# Nanobody mutations at the interface with a Sneathia ribosomal subunit interface protein

The target was a ribosomal subunit interface protein from Sneathia, possibly a single domain of it. Its binding site combined a helical face with the edge of a β-sheet.

Target sequence: MNVIVSGQHLKLTDALREYAIMKCKKVLKYCNNITEVKVMLSVEKTKSEGAVHHASATIYVAGKTINVECKDKSLYSAIDAMLDIMVRQVTKYKEIKNKK

Starting nanobody (VHH): EVQLLESGGGLVQPGGSLRLSCAASGRTLSDFDTAWFRQAPGKERELVSEISGGGTTKYADSVKGRFTISRDNSKNTLYLQMNSLKPEDTAVYYCNALDTSNGWVTGYWGQGTLVTVSS

Structure prediction before any mutation:
């Protein structure tokens, strides 16, 4: 599985990149036919909430894509929140593919 | 676009019961796949239960038969009835809503409510 991490309007440090990669690789425990995950991290300032940290992922599995996104109070928290959505979505994909 | 506010957490003895509420504003919860997650100290956040927009429910094995998820669309509120509570159920519980329109799954999270099960 290949994990590609990109940043928009932020400095993508090695630590942040490695954190995102480490977290996304955990998805393999739930679905082993994932070929690639593309992660985008960004920060946006708002008048009402201050900085809003955004994380999104496109998960490539068996010629299909699963796209998830979320926002949180920090980039690390946004990555954690994104992982939880990723796991929920790949588990649903696997259940649909495993006809009984 | 949707704000989620959890309530109903507290301290309870083993064997006790609590009902968690997640009030939504901004949009109607029936438009979302909704769920409860929890995070115990030092552990990763885990899915506890979910209810789809169409009403289909699922439960983690560790809570089956003890927890019941429900949604009241007239009050725009998601519930988690927790019975026969155990110390292992101690965690911060989070409300989650997934908007699956437009080909993306956009996640919204509440701030969490603490449940402590201790004698």
């Amino acid at each position: 599985m290949n994990v590609i991490v990109s940043g928009q309007h932020l400095k993508l440090t090695d630590a942040l990149r490695e954190y995102a990669i480490m977290k996304c690789k955990k998805v393999l425990k739930y679905c082993n036919n994932i070929t690639e995950v593309k992660v985008m991290l960004s920060v946006e300032k708002t008048k009402s909430e201050g900085a809003v940290h955004h994380a999104s992922a496109t998960i490539y599995v068996a010629g299909k894509t699963i796209n998830v996104e979320c926002k949180d109070k920090s980039l690390y928290s946004a990555i954690d929140a994104m992982l939880d959505i990723m796991v929920r979505q790949v588990t649903k994909y696997k259940e649909i593919k495993n006809k009984k | 676009e949707v704000q989620l506010l959890e309530s109903g957490g507290g301290l309870v003895q083993p064997g006790g019961s609590l009902r968690l509420s997640c009030a939504a504003s901004g949009r109607t919860l029936s438009d979302f796949d909704t769920a409860w997650f929890r995070q115990a100290p030092g552990k990763e956040r885990e899915l506890v239960s979910e209810i789809s927009g169409g009403g289909t429910t699922k439960y983690a094995d560790s809570v089956k038969g003890r927890f019941t998820i429900s949604r009241d669309n007239s009050k725009n509120t998601l519930y988690l009835q927790m019975n026969s509570l155990k110390p292992e159920d101690t965690a911060v519980y989070y409300c989650n809503a997934l908007d699956t329109s437009n080909g993306w799954v956009t996640g919204y999270w509440g701030q969490g409510t603490l449940v402590t099960v201790s004698s």

All structures and mutation effects were computed predictions, not measurements. Numbering is sequential along each chain and follows no antibody scheme.

Initially, the binder's CDR3 paired with the target strand from Asn67 to Glu69, while binder Leu98 and Trp109 rested on the helical face. Binder Asp33, Glu44, Arg45, Glu50 and Lys58 formed salt bridges with target Lys92, Lys26, Asp84, Arg88 and Glu95, respectively. Each step mutated the running best, beginning with this design.

## The CDR loops and the helical face

Step 1 tested T28S/L29I, whose predicted binding was on par with that of the starting design. Neither CDR1 position held a steady target contact before or after these conservative mutations, and the pair was not kept.

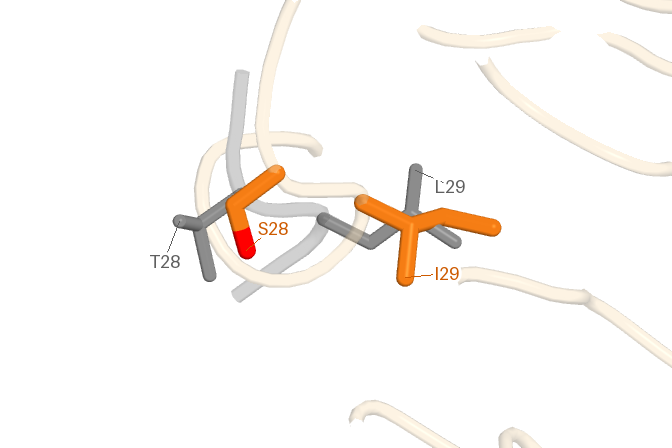
T28S/L29I, with old side chains in gray and new ones in orange; target residues, blue elsewhere, are too distant to be drawn. Throughout, dashed lines are the polar contacts of just the one model drawn; a bond that most other predictions lack is treated as absent in the text.

Following T34M/S52F in step 2, the target was predicted to be bound better, and this variant became the running best. Binder position 34 only grazed target Arg88 as either residue, while Phe52 gained a marginal contact with it that serine had lacked. Such small differences did not explain the gain or show which mutation produced it.

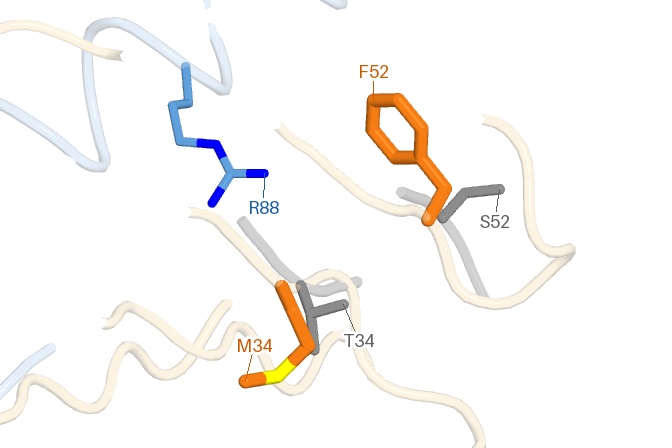
T34M/S52F beside target Arg88.

In step 3, L98Y made predicted binding much weaker and was discarded. Leu98 in CDR3 had packed against target Ile85 and Arg88, whereas the variant could not be placed reliably. The larger, hydroxyl-bearing ring probably did not fit a space suited to leucine.

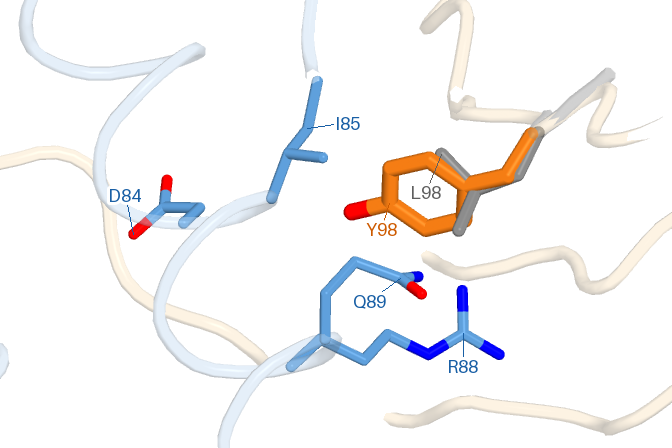
L98Y with target Asp84, Ile85, Arg88 and Gln89.

Step 4 assessed D33F, whose modelled binding was far weaker than that of the running best. Asp33 in CDR1 had by then only brushed target Arg88 and Lys92, and the variant had no dependable binding mode. Even a loosely placed carboxylate may have suited these basic residues better than a bulky nonpolar ring.

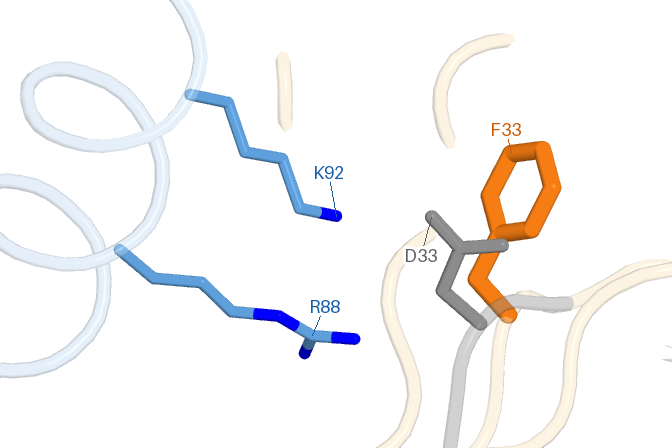
D33F near target Arg88 and Lys92.

## The strand edge and the surroundings of target Arg88

After G103A/G107Y in step 5, the target was expected to be bound far worse. In CDR3, Gly103 had lightly touched target Asn67, and Gly107 had formed a backbone hydrogen bond with target Glu69. The variant's placement was uncertain. Added side chains may have crowded the strand pairing, although neither mutation was tested alone.

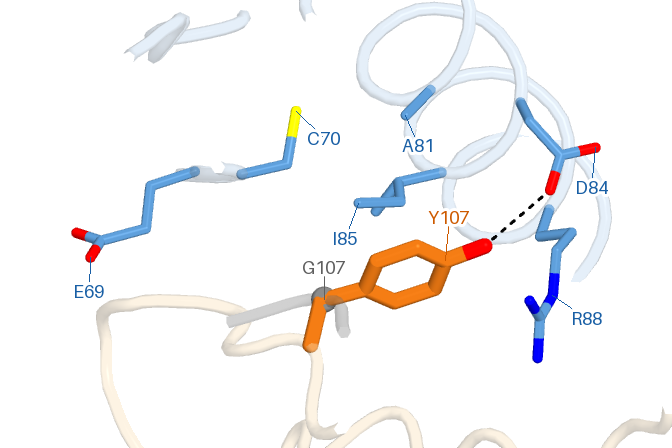
G107Y with nearby target residues, including Glu69, Cys70, Ala81 and Ile85.

In step 6, F52I/K58N weakened predicted binding. In CDR2, position 52 stayed marginal to target Arg88, but neutral Asn58 lost the lysine's salt bridge to target Glu95, a plausible cause. In the binder framework, Phe37 also lost its packing against target Asp84 and Arg88, while Arg45 gained packing against Asp84.

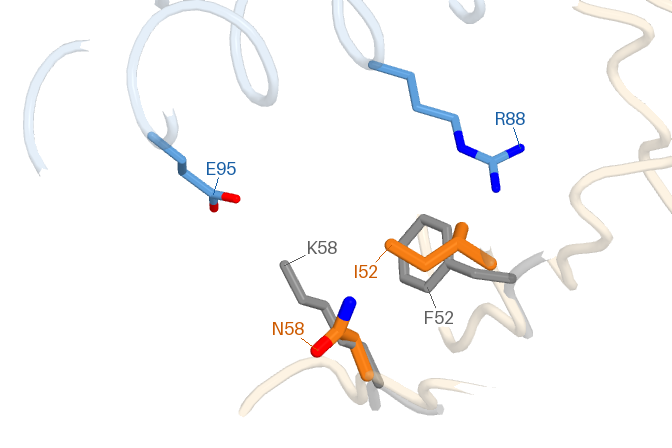
F52I/K58N with target Arg88 and Glu95.

Step 7 examined F52W/N96R, whose computed binding fell far below that of the running best. Binder Trp52 now lay against target Arg88, but binder Arg96 lost the asparagine's hydrogen bond to it and probably introduced charge repulsion. Binder Phe37 also left Arg88, and the salt bridges from binder Glu44 and Arg45 to target Lys26 and Asp84 disappeared.

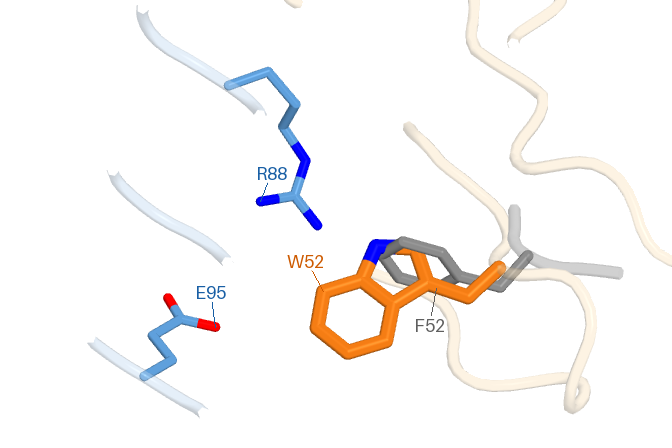
F52W with target Arg88 and Glu95.

Following E50Q/L98Q in step 8, the target was predicted to be bound much less well. Binder Glu50 had formed a salt bridge with target Arg88, and binder Leu98 had covered Ile85 and Arg88. No reliable complex emerged, possibly because the glutamines removed both a complementary charge and a hydrophobic surface. T34M/S52F remained the running best.

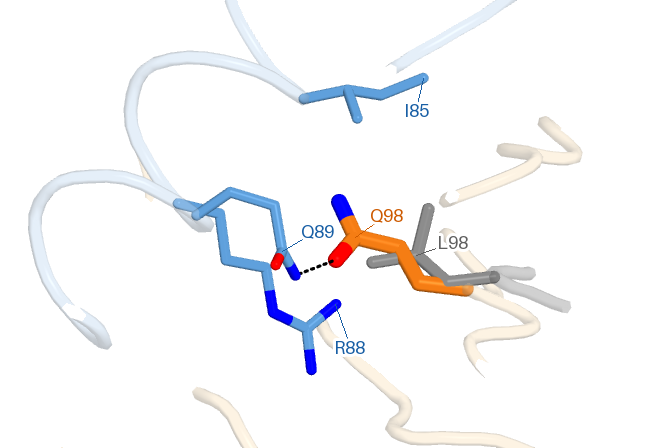
L98Q with target Ile85, Arg88 and Gln89.

## The CDR3 strand

In step 9, W104P made modelled binding far weaker. Like the tryptophan, binder Pro104 contacted target Asn67, Val68 and Glu69, and binder Met34 gained a backbone hydrogen bond to target Arg88, so the contacts did not explain the loss. Proline may have buried less surface or distorted the strand.

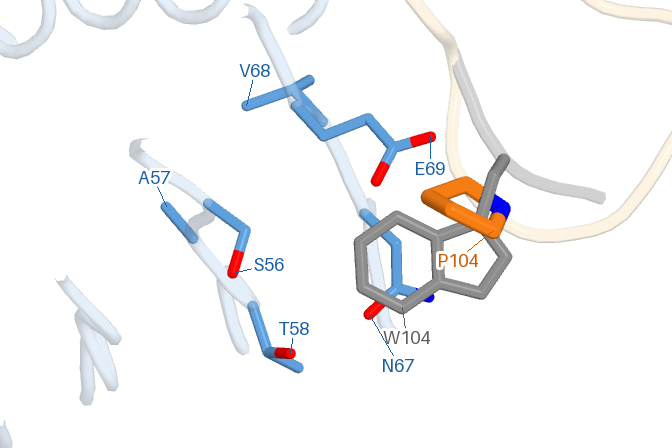
W104P with target residues including Ser56, Asn67, Val68 and Glu69.

Step 10 tested V105L/G107L, whose predicted binding was much weaker than that of the running best. Binder Val105 had paired with the backbone of target Asn67 and Glu69 and packed against Val68 and Gln89, while binder Gly107 had bonded to Glu69. The variant could not be positioned with confidence, perhaps because larger side chains held the strands apart.

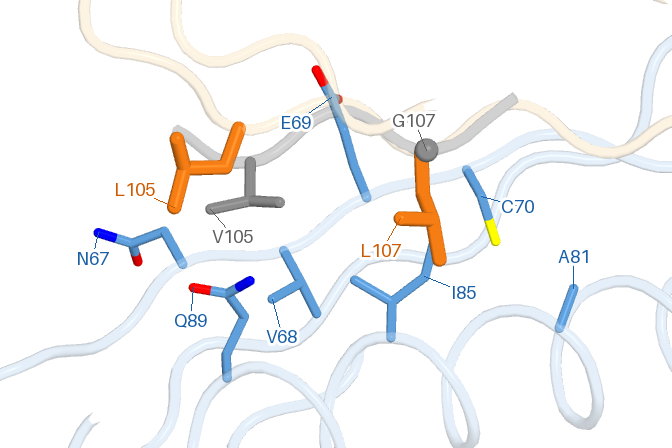
V105L/G107L laid onto the earlier design's pose, with target residues including Asn67, Val68, Glu69 and Gln89.

With V105P in step 11, the target was expected to be bound far worse. The valine's strand pairing gave way to an uncertain arrangement. Proline lacks a backbone amide hydrogen, so it probably could not sustain the pairing with target Asn67 and Glu69. The running best was unchanged.

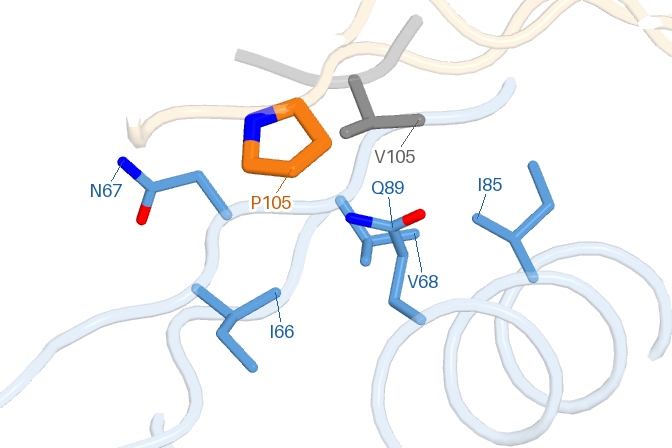
V105P with target Ile66, Asn67, Val68, Ile85 and Gln89.

## CDR1 and the polar rim of the helical face

In step 12, L29I strengthened predicted binding and was carried forward. Neither residue made steady target contact, but binder Met34 gained a backbone hydrogen bond to target Arg88, suggesting an indirect effect on CDR1 shape. The same mutation had brought no gain alongside T28S in the starting design, so its benefit apparently depended on context.

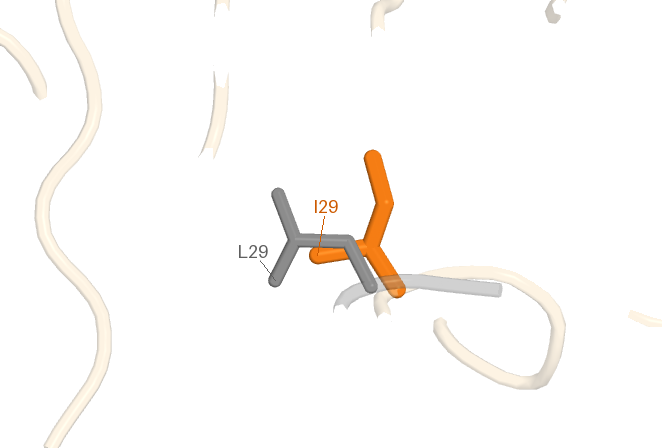
L29I, with no target residue close enough to be drawn.

Step 13 assessed K58R/L98N, whose computed binding was far weaker than that of the running best. Binder Arg58 preserved the salt bridge to target Glu95, whereas binder Asn98 only skimmed target Ile85, Arg88 and Gln89. Loss of the leucine's hydrophobic packing was the likelier cause, consistent with the earlier replacements there.

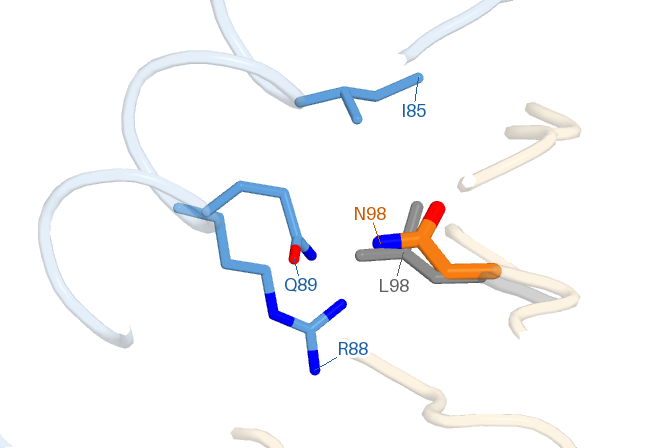
L98N with target Ile85, Arg88 and Gln89.

Following T100E/V105T in step 14, the target was predicted to be bound better, and both CDR3 mutations were kept. Position 100, previously without a steady contact, formed a salt bridge with target Lys92. Binder Thr105, similar in shape to valine, retained the strand pairing and packing and added a hydrogen bond to target Gln89. Either new interaction, or both, could have produced the gain.

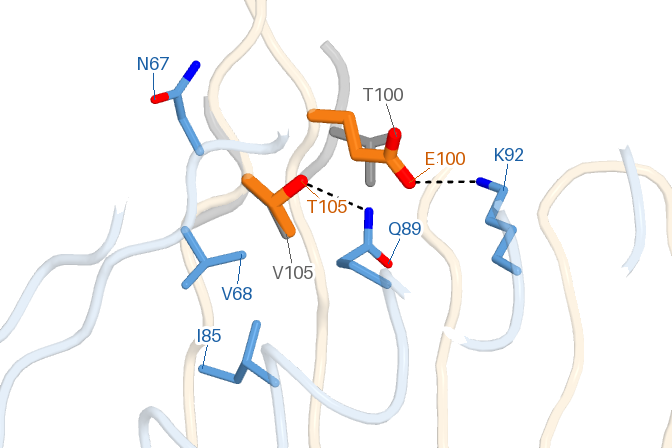
T100E/V105T with target Asn67, Val68, Ile85, Gln89 and Lys92.

In step 15, D31T made no appreciable difference to predicted binding and was not retained. Neither side chain at this CDR1 position engaged the target steadily, so its charge probably mattered little.

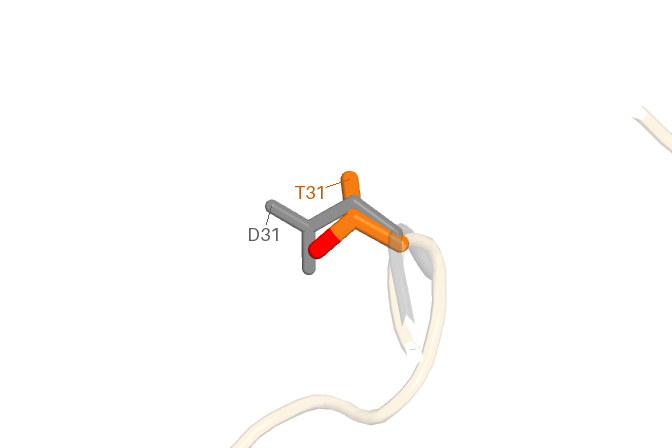
D31T, with no target residue near enough to be shown.

Step 16 examined D33Q/T105I, whose modelled binding was far weaker than that of the running best. Binder Asp33 had formed a salt bridge with target Lys92, whereas Gln33 only brushed Arg88, Gln89 and Lys92. Binder Ile105 kept the pairing and packing but lost the hydrogen bond to target Gln89, and binder Met34 lost its backbone bond to Arg88. These polar losses probably contributed, though their shares could not be separated.

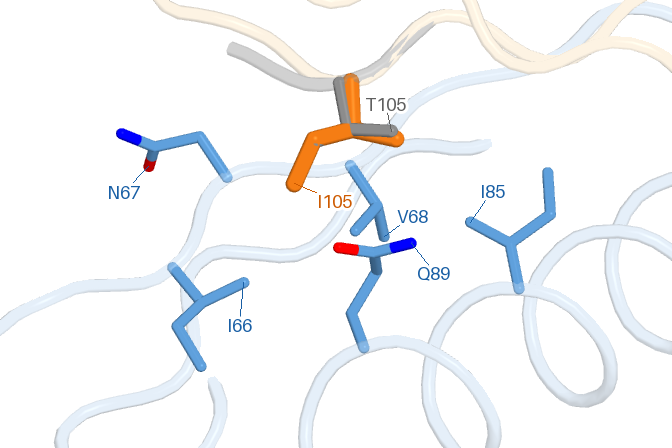
T105I with target Ile66, Asn67, Val68, Ile85 and Gln89.

## The complete interface

The overall best design came from step 14 and carried L29I/T34M/S52F/T100E/V105T. Its interface was confidently modelled, and its predicted binding was far stronger than that of the starting design.

Final sequence: EVQLLESGGGLVQPGGSLRLSCAASGRTISDFDMAWFRQAPGKERELVSEIFGGGTTKYADSVKGRFTISRDNSKNTLYLQMNSLKPEDTAVYYCNALDESNGWTTGYWGQGTLVTVSS

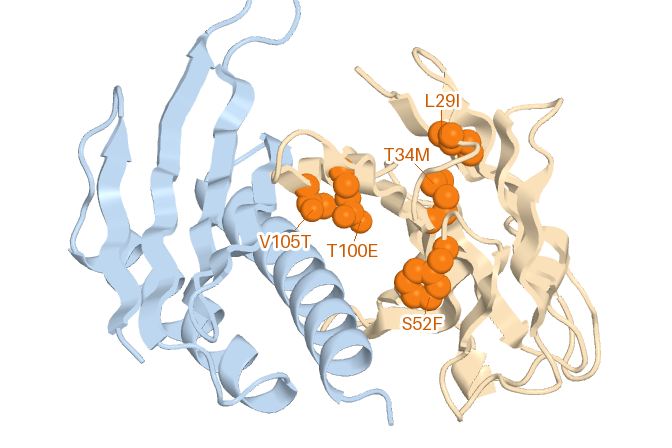
The final complex, with the target in pale blue, the binder in pale orange and side chains that differ from the start as orange spheres.

At the sheet edge, the predictions favored a CDR3 strand paired with target Asn67 and Glu69. This meant a broad tryptophan at binder position 104, a small β-branched residue at 105, Thr106 hydrogen-bonded to Glu69, and glycine at 107. On the helical face, they favored leucine at binder position 98 against target Ile85 and Arg88, with aromatic packing from the unmutated framework residues Phe37 and Trp109.

Around this core, they favored complementary polar groups on the binder: Glu50 and Asn96 for target Arg88, acids at 33 and 100 for target Lys92, and a basic residue at 58 for target Glu95. Framework Glu44 and Arg45 matched target Lys26 and Asp84. The predictions argued against proline at 104 or 105, tyrosine at 98 and phenylalanine at 33. From paired mutations only, they also disfavored bulk at 107, amides at 98, arginine at 96 and neutralizing the salt-bridging residues.